Recognition of a Rhodococcus DUF3558 protein by a helical minibinder

A tyrosine on a loop marks one edge of the site on this DUF3558 domain-containing protein from Rhodococcus. Beside it lie strands bearing hydrophobic side chains, a serine and an aspartate, bordered by further loops. The binder is a 64-residue protein with three helices. All structures here are computed models, and the binding outcomes are predictions drawn from them, not measurements.

Target sequence: MRRTDVSRTRWTVAGVAAVMVLVAGCGNSTSSAPVADSPTSVVTAPVPSEPWDPCTIPNSAVEAAGLDVESKTSTLVGDRPISTDWMICSWRNPDPGSWYFLGVFSSDHDLAYLEGNDQFGDFTVVDSAGAVQFQRTANYEEVSCGIAYEVVGGIVYFILDGRASREPRGDPCVEVERLGSALRSSLPPSNR

Starting binder: MTIQELIFAVMKLIKADEYDDETIERMIQYLTNLAEEEGNPDNYFLILQLYEDFQEKKEEKKKK

Modelled complex:
Amino acid sequence: MRRTDVSRTRWTVAGVAAVMVLVAGCGNSTSSAPVADSPTSVVTAPVPSEPWDPCTIPNSAVEAAGLDVESKTSTLVGDRPISTDWMICSWRNPDPGSWYFLGVFSSDHDLAYLEGNDQFGDFTVVDSAGAVQFQRTANYEEVSCGIAYEVVGGIVYFILDGRASREPRGDPCVEVERLGSALRSSLPPSNR
Amino acid sequence: MTIQELIFAVMKLIKADEYDDETIERMIQYLTNLAEEEGNPDNYFLILQLYEDFQEKKEEKKKK
């Protein structure tokens, strides 16, 4: 019944004039101390402008972690691109005995952004390096578990989901922590 | 009902094997379209899983 009196107040005042940009020039001294033998290249902190791509994890590391390298996919159903602020790669563990999918996600958002996502809950720090375990909130908690790492450039998180067509062969949280540990050296450096 | 709750419900339907394959395919397509509108990669990952489990179930039925 009613009403959506949304006042979109979007008035901009035209005729703004008063811009003064006065950078007092400063032909200050052209000091050239020649000779800094160590011109330290503080110049560029290489902050990535895009999330790290989890599909760059070497296949040898994937295999050593116990994942099926032939199952690697970054293409979602329909081969559609996802948004530019996320990268994803996924694998299964190998047959015989395959019982889970692993997704590795990379984002330039932070841990608080992940914690604010209604899909996830029960965030718990699980080691001294600051890895954070979490659960899915929608009846996946018996067969799913996630672990997140704060890294340079944002966050990397793993979600392990038990395959609905298969019986679980282990504890999802134990396995996702093992996978995170096994692949840790392939992730971007820790954020501090 | 959230898209994740719908995905989970279809996973259960595949396991129960109560609907024909064409009906399940239509459900998967509907969920894929919803996930595209949200752009959330977690939903895409769940739909990939749903599709893989459905294909495996179909192959099991062909061998019987």
């Amino acid at each position: 019944m009613r009403r959506t009196d949304v006042s979109r107040t979007r008035w901009t005042v035209a005729g703004v004039a008063a811009v003064m940009v006065l950078v007092a020039g400063c032909g200050n001294s052209t000091s050239s101390a020649p000779v800094a033998d160590s011109p330290t290249s503080v110049v560029t902190a290489p902050v990535p402008s895009e999330p790290w791509d989890p599909c760059t994890i070497p296949n040898s590391a994937v295999e050593a972690a116990g994942l099926d390298v032939e199952s690697k996919t970054s293409t979602l159903v329909g081969d559609r691109p996802i948004s530019t602020d996320w990268m994803i790669c996924s694998w299964r563990n190998p047959d015989p005995g395959s019982w889970y999918f692993l997704g590795v996600f990379s984002s330039d958002h932070d841990l608080a952004y992940l914690e604010g996502n209604d899909q996830f809950g029960d965030f718990t720090v699980v080691d001294s390096a600051g890895a954070v375990q979490f659960q899915r909130t929608a009846n996946y908690e018996e067969v799913s578990c996630g672990i997140a790492y704060e890294v340079v450039g944002g966050i990397v998180y793993f979600i392990l989901d038990g395959r609905a067509s298969r019986e679980p062969r282990g504890d999802p949280c134990v396995e996702v922590e093992r996978l995170g540990s096994a692949l840790r050296s392939s992730l971007p450096p820790s954020n501090r | 009902m959230t898209i994740q709750e719908l995905i989970f419900a279809v996973m259960k339907l595949i396991k129960a094997d109560e609907y024909d394959d064409e009906t399940i395919e239509r459900m998967i397509q509907y969920l894929t379209n919803l996930a595209e509108e949200e752009g959330n990669p977690d939903n895409y990952f769940l739909i990939l899983q749903l599709y893989e489990d459905f294909q495996e179930k179909k192959e099991e039925k062909k061998k019987k």

At the outset, binder helix 3 lies across the strands, helix 1 meets the tyrosine, target Y140, and helix 2 reaches target R80. Every change is made in the binder, and each mutant is compared with the parent sequence, the best design up to that point.

1. Should E36I and Y44F be adopted, the target is predicted to be held about equally tightly, so the parent sequence stands. On helix 2, binder E36 gives up a salt bridge to target R80, and isoleucine rests against V77 instead. On helix 3, the ring at 44 keeps target I82 and exchanges L76 for V77. New nonpolar contact may offset the lost charge pair.

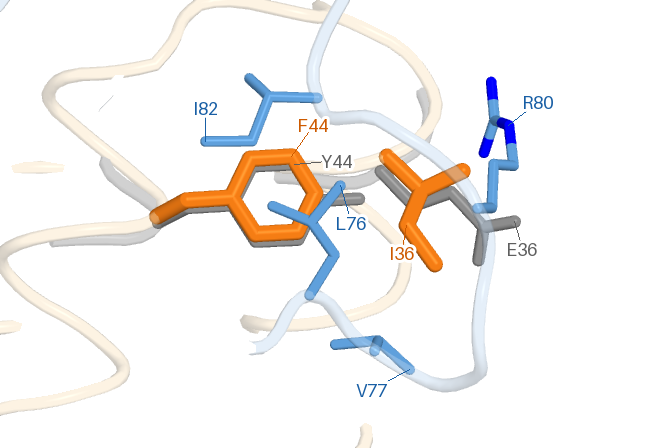
Y44F and E36I near target L76, V77, R80 and I82, with old side chains gray, new ones orange and target residues blue. Only one of the repeated predictions is pictured each time, with dashes for its possible hydrogen bonds; the text counts only contacts that most of the models share.

2. Here is the call for E5K with M11L: predicted binding is essentially flat, and neither is kept. Both lie on helix 1. Position 5 only grazes the target, at A138 before and N139 after, while leucine at 11 meets target A164 as methionine does. Little is exchanged at the interface.

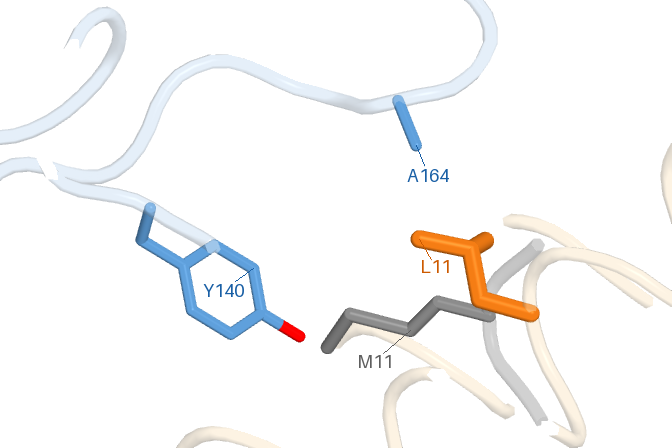
M11L beside target Y140 and A164.

3. Carrying F8D and L46Y, the binder is expected to attach less firmly, and the mutant is dropped. Aspartate at 8 on helix 1 still touches target Y140, but offers a charge in place of an aromatic ring. Tyrosine at 46 on helix 3 gains a hydrogen bond to target R136 and loses leucine's contact with Y140. Both changes plausibly deprive Y140 of nonpolar company.

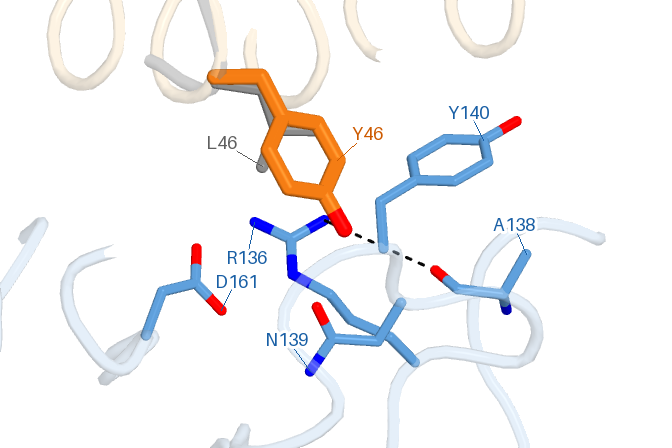
L46Y among target R136, Y140 and D161.

4. When D42N and L48H are modeled, the complex is stabilized, and this mutant becomes the parent sequence. On helix 3, asparagine at 42 stays against target F120 without aspartate's hydrogen bond to Y157, and position 48 moves from target T73 to L76. Binder T32 also picks up target V77. Removing a charge beside an aromatic ring may help, though the two changes cannot be separated.

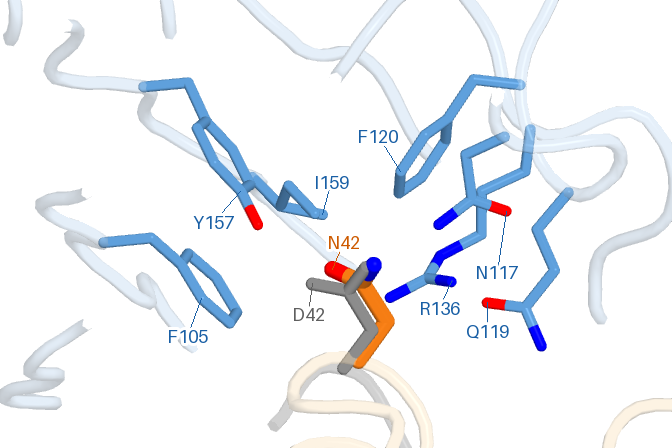
D42N with target Q119, F120, R136 and Y157.

5. Should F8H and P41F be adopted, the model has the target held more weakly, so both are set aside. Histidine at 8 keeps target N139 and Y140 but loses A138. At the start of helix 3, binder P41 sits against target W86 and F105; phenylalanine adds L76, I82, S83 and I88, and the binder shifts. The larger ring may win its contacts at the expense of the overall fit.

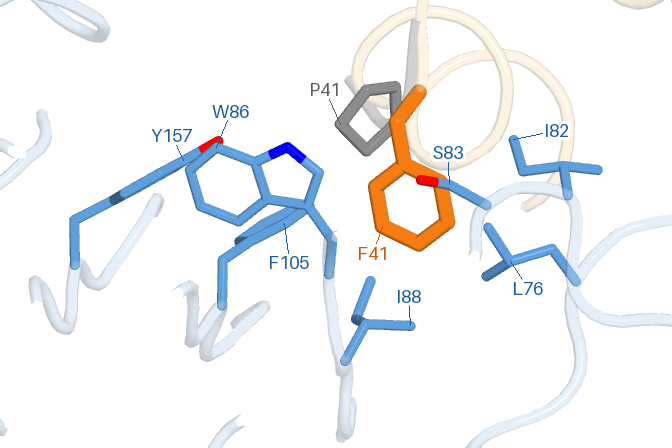
P41F amid target I82, W86, I88 and F105.

6. For I14L with F45V, the call is that predicted binding is up, and both enter the parent sequence. Neither residue at 14, on helix 1, touches the target consistently. On helix 3, binder F45 spans the strands, including target I88, F101, F105 and I159, whereas valine meets only F101. Meanwhile binder Q4 gains contacts with target R136, T137 and Y140, although binder Q49 loses its hydrogen bond to target D161. A smaller side chain may let the helices settle better.

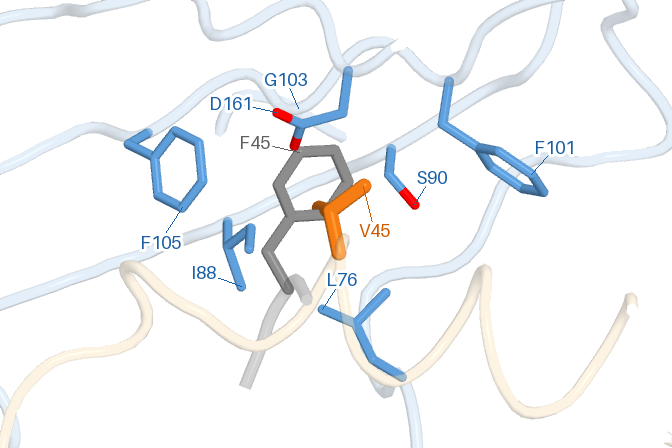
F45V over target I88, S90, F101 and F105.

7. With E18K and T32K, the binder is predicted to attach more firmly, and both are carried forward. Loop position 18 has no lasting contact before or after, and position 32 on helix 2 loses a faint touch on target V77. Elsewhere, binder M11 gains target Y140 and binder L14 gains target A164 and S165, while other contacts lapse. The lysines' own contacts do not explain the gain.

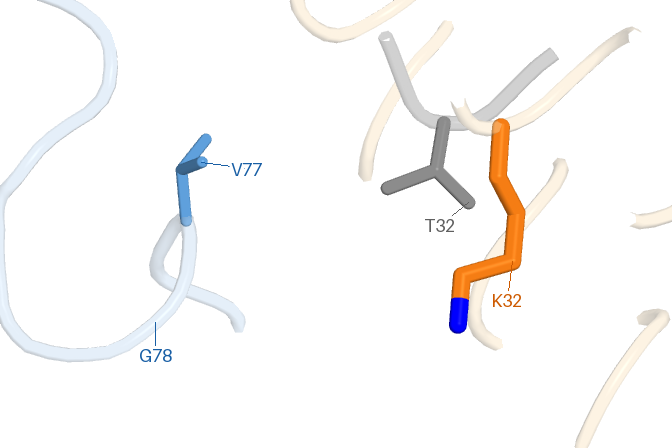
T32K near target V77 and G78.

8. When Q49Y and K57R are modeled, the complex is destabilized, and the parent sequence remains. On helix 3, tyrosine preserves glutamine's hydrogen bond to target S90 and contact with F101, adding D161 and the G103 backbone. Arginine at 57, however, loses target S165, and binder M11 and L14 surrender their recent gains. Bulk over the strands may lift helix 1 away.

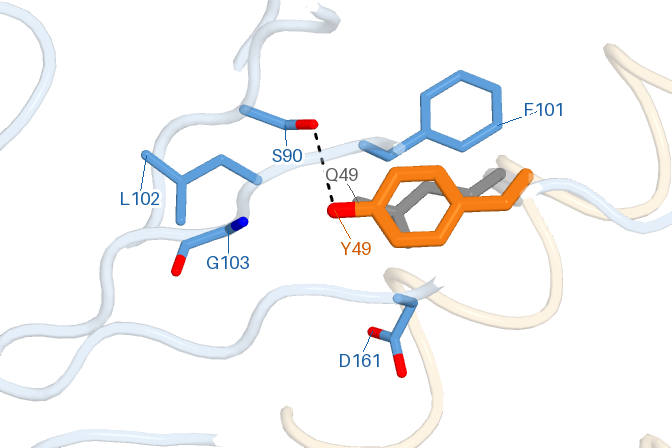
Q49Y against target S90, F101, G103 and D161.

9. Should Q4T and F8S be adopted, a weaker hold is expected, and neither is retained. On helix 1, binder Q4 hydrogen-bonds to target Q119, R136 and the T137 backbone; the shorter threonine loses R136 and T137. Serine at 8 keeps target Y140 but loses N139. Both substitutes seem too short to cover these loops.

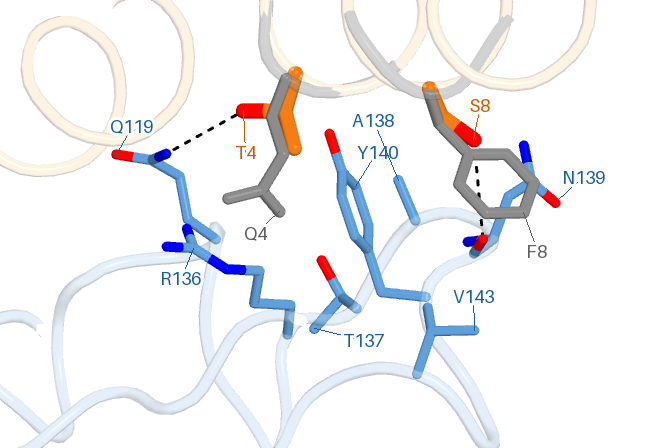
Q4T and F8S with target Q119, R136, T137, N139 and Y140.

10. Here is the call for Y44F with L46G: computed binding is sharply down, and the pair is discarded. Glycine erases leucine's contacts with target R136, Y140 and D161, and may also loosen helix 3. Phenylalanine at 44 keeps target L76 and I82 but loses T75 and V77. Since Y44F is tolerated in mutant 1, albeit in another setting, L46G is the likelier cause.

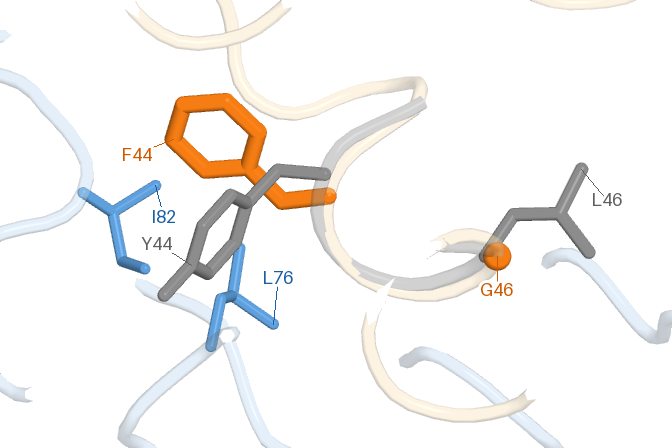
Y44F and L46G with target L76 and I82, the old binder overlaid on the new pose.

11. Carrying N40K and Q49D, the binder is predicted to attach less firmly, so the parent sequence stays. Binder N40, in the loop before helix 3, hydrogen-bonds to target Q119, which lysine merely brushes. Aspartate at 49 loses the bond to target S90 and brings its negative charge close to target D161, where repulsion is likely.

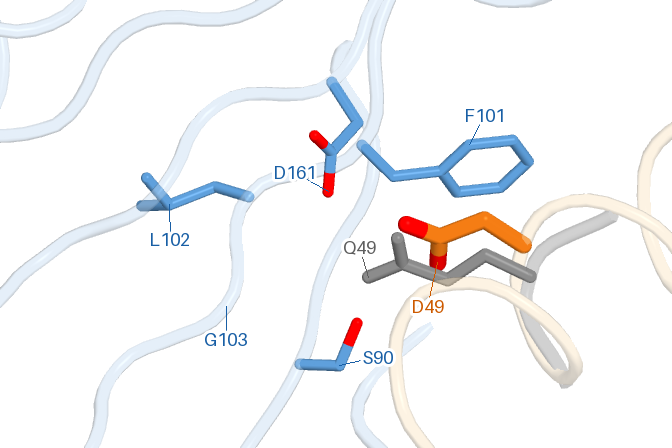
Q49D near target S90, F101 and D161.

12. Modeled with Q4F, F8Q and Q49F, the complex is less stable, and none of the three is kept. Phenylalanine at 4 still lies against target Q119, R136 and Y140, but glutamine's hydrogen bonds vanish. Glutamine at 8 touches target Y140 and bonds to the A138 backbone, losing N139. Phenylalanine at 49 covers more of the strands but cannot bond to target S90. Added surface apparently fails to repay the lost polar pairing.

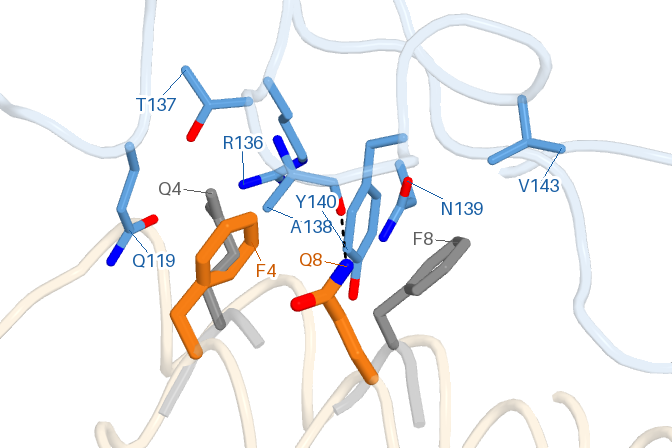
Q4F and F8Q beside target Q119, R136, A138 and Y140.

13. Should E5R and D53E be adopted, the target is predicted to be held more weakly; both are left behind. Position 5 touches target A138 either way. On helix 3, binder D53 pairs with target R163 and bonds to the backbone of A164 and S165. Glutamate keeps the salt bridge but loses those backbone bonds, and the binder moves, suggesting that length matters here as well as charge.

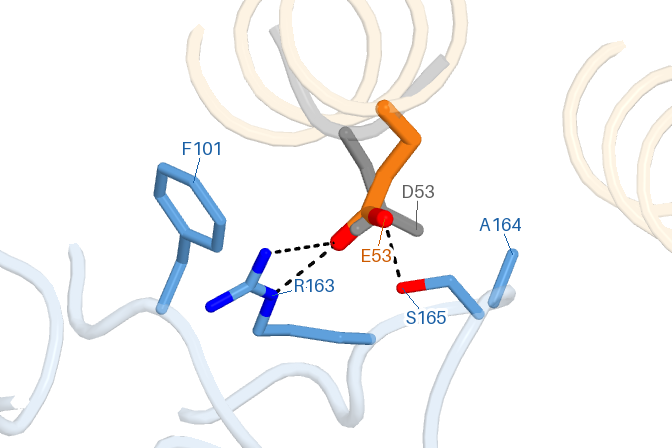
D53E with target F101, R163, A164 and S165.

14. The call for L46E with K57T is that predicted binding falls steeply, and the mutant is rejected. Glutamate at 46 gains a salt bridge to target R136 and a hydrogen bond to Y140, yet puts a charge beside D161, where leucine is neutral. Burying neighboring acids probably costs more than the new bonds return. Threonine at 57 also retains little of lysine's contact with target S165.

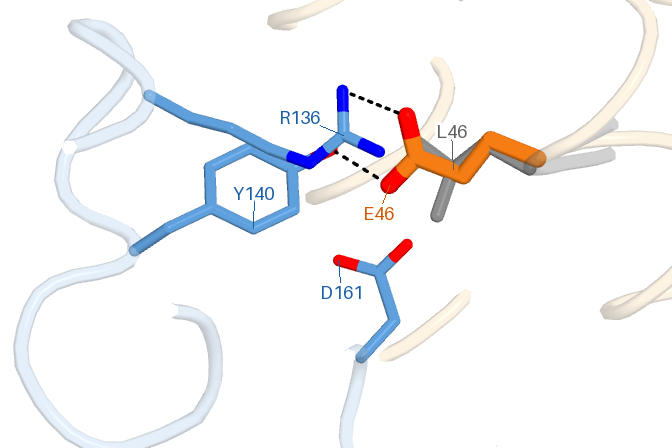
L46E among target R136, Y140 and D161.

15. Bearing L14M and P41K, the binder is expected to attach far less firmly, and neither change survives. Methionine at 14 keeps target A164 but loses S165. Lysine at 41 keeps target W86 and bonds to S83, giving up proline's contacts with I82 and I88. A long, charged side chain seems ill suited to this hydrophobic patch.

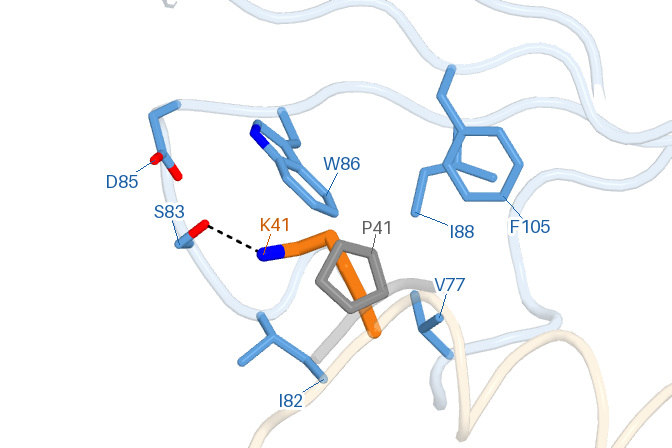
P41K near target I82, S83, W86 and I88.

16. When K15R, Y44V and E56Q are modeled, the complex is stabilized, and all three join the parent sequence. On helix 1, arginine keeps lysine's salt bridge to target E167 and adds hydrogen bonds to the A164 and R166 backbone. Valine at 44 retains only target I82. On helix 3, glutamine at 56 trades salt bridges with target R92, R163 and R166 for hydrogen bonds to D95 and R163. Relief of repulsion from D95 and the new backbone bonds may both contribute.

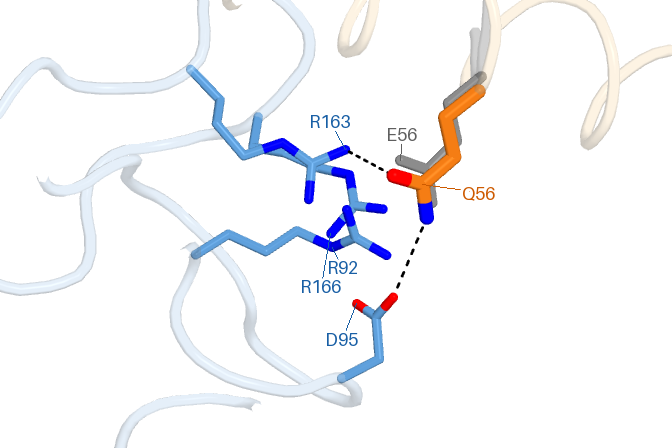
E56Q amid target R92, D95, R163 and R166.

17. Should L14P and R15E be adopted, the predicted hold is far weaker, and the parent sequence is unchanged. Position 14 loses target A164 and S165, position 15 loses its backbone partners and its salt bridge, and the binder shifts. Proline probably distorts helix 1, while glutamate would be repelled by target E167.

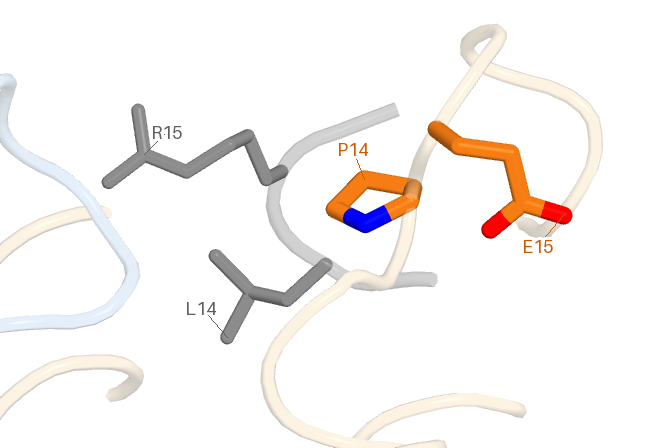
R15E and L14P, with the old binder overlaid on the new pose.

The best design overall is mutant 16: MTIQELIFAVMKLLRADKYDDETIERMIQYLKNLAEEEGNPNNVVLIHQLYEDFQQKKEEKKKK

It carries I14L, K15R, E18K, T32K, D42N, Y44V, F45V, L48H and E56Q. It is predicted to bind far better than the starting binder, and its interface is modeled with confidence.

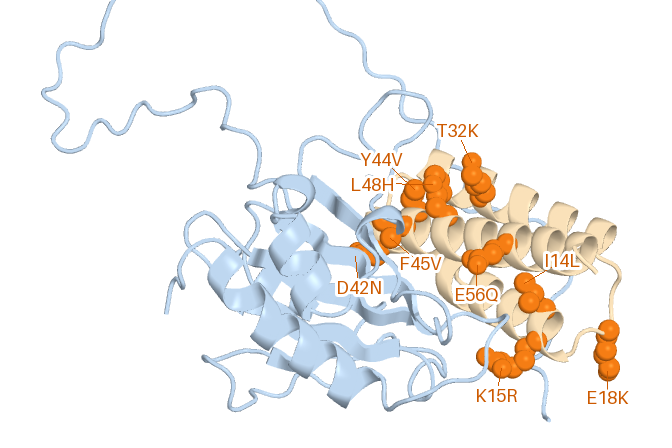
The final complex, with the target pale blue, the binder pale orange and side chains that differ from the start as orange spheres.

Because no change is tested alone, the target's preferences are inferred from combinations. Around target Y140 and R136, the predictions favor a hydrogen-bonding glutamine at binder position 4, phenylalanine at 8 and leucine at 46. Over the strands and the adjoining hydrophobic patch, they favor compact nonpolar residues, binder P41, V44 and V45, accompanied by polar N40, N42, H48 and Q49. Along the target loop from R163 to E167, they favor leucine at binder position 14, arginine at 15, the short acid aspartate at 53 and neutral glutamine at 56.

The predictions disfavor acids at binder positions 46 and 49, next to target D161, and at 15, next to target E167. They also disfavor aromatic rings at 4, 41, 46 and 49, lysine at 41, polar replacements at 8, and helix breakers at 14 and 46. On this surface, a side chain that fits and leaves its neighbors' contacts intact tends to fare better in the models than one that simply touches more of the target.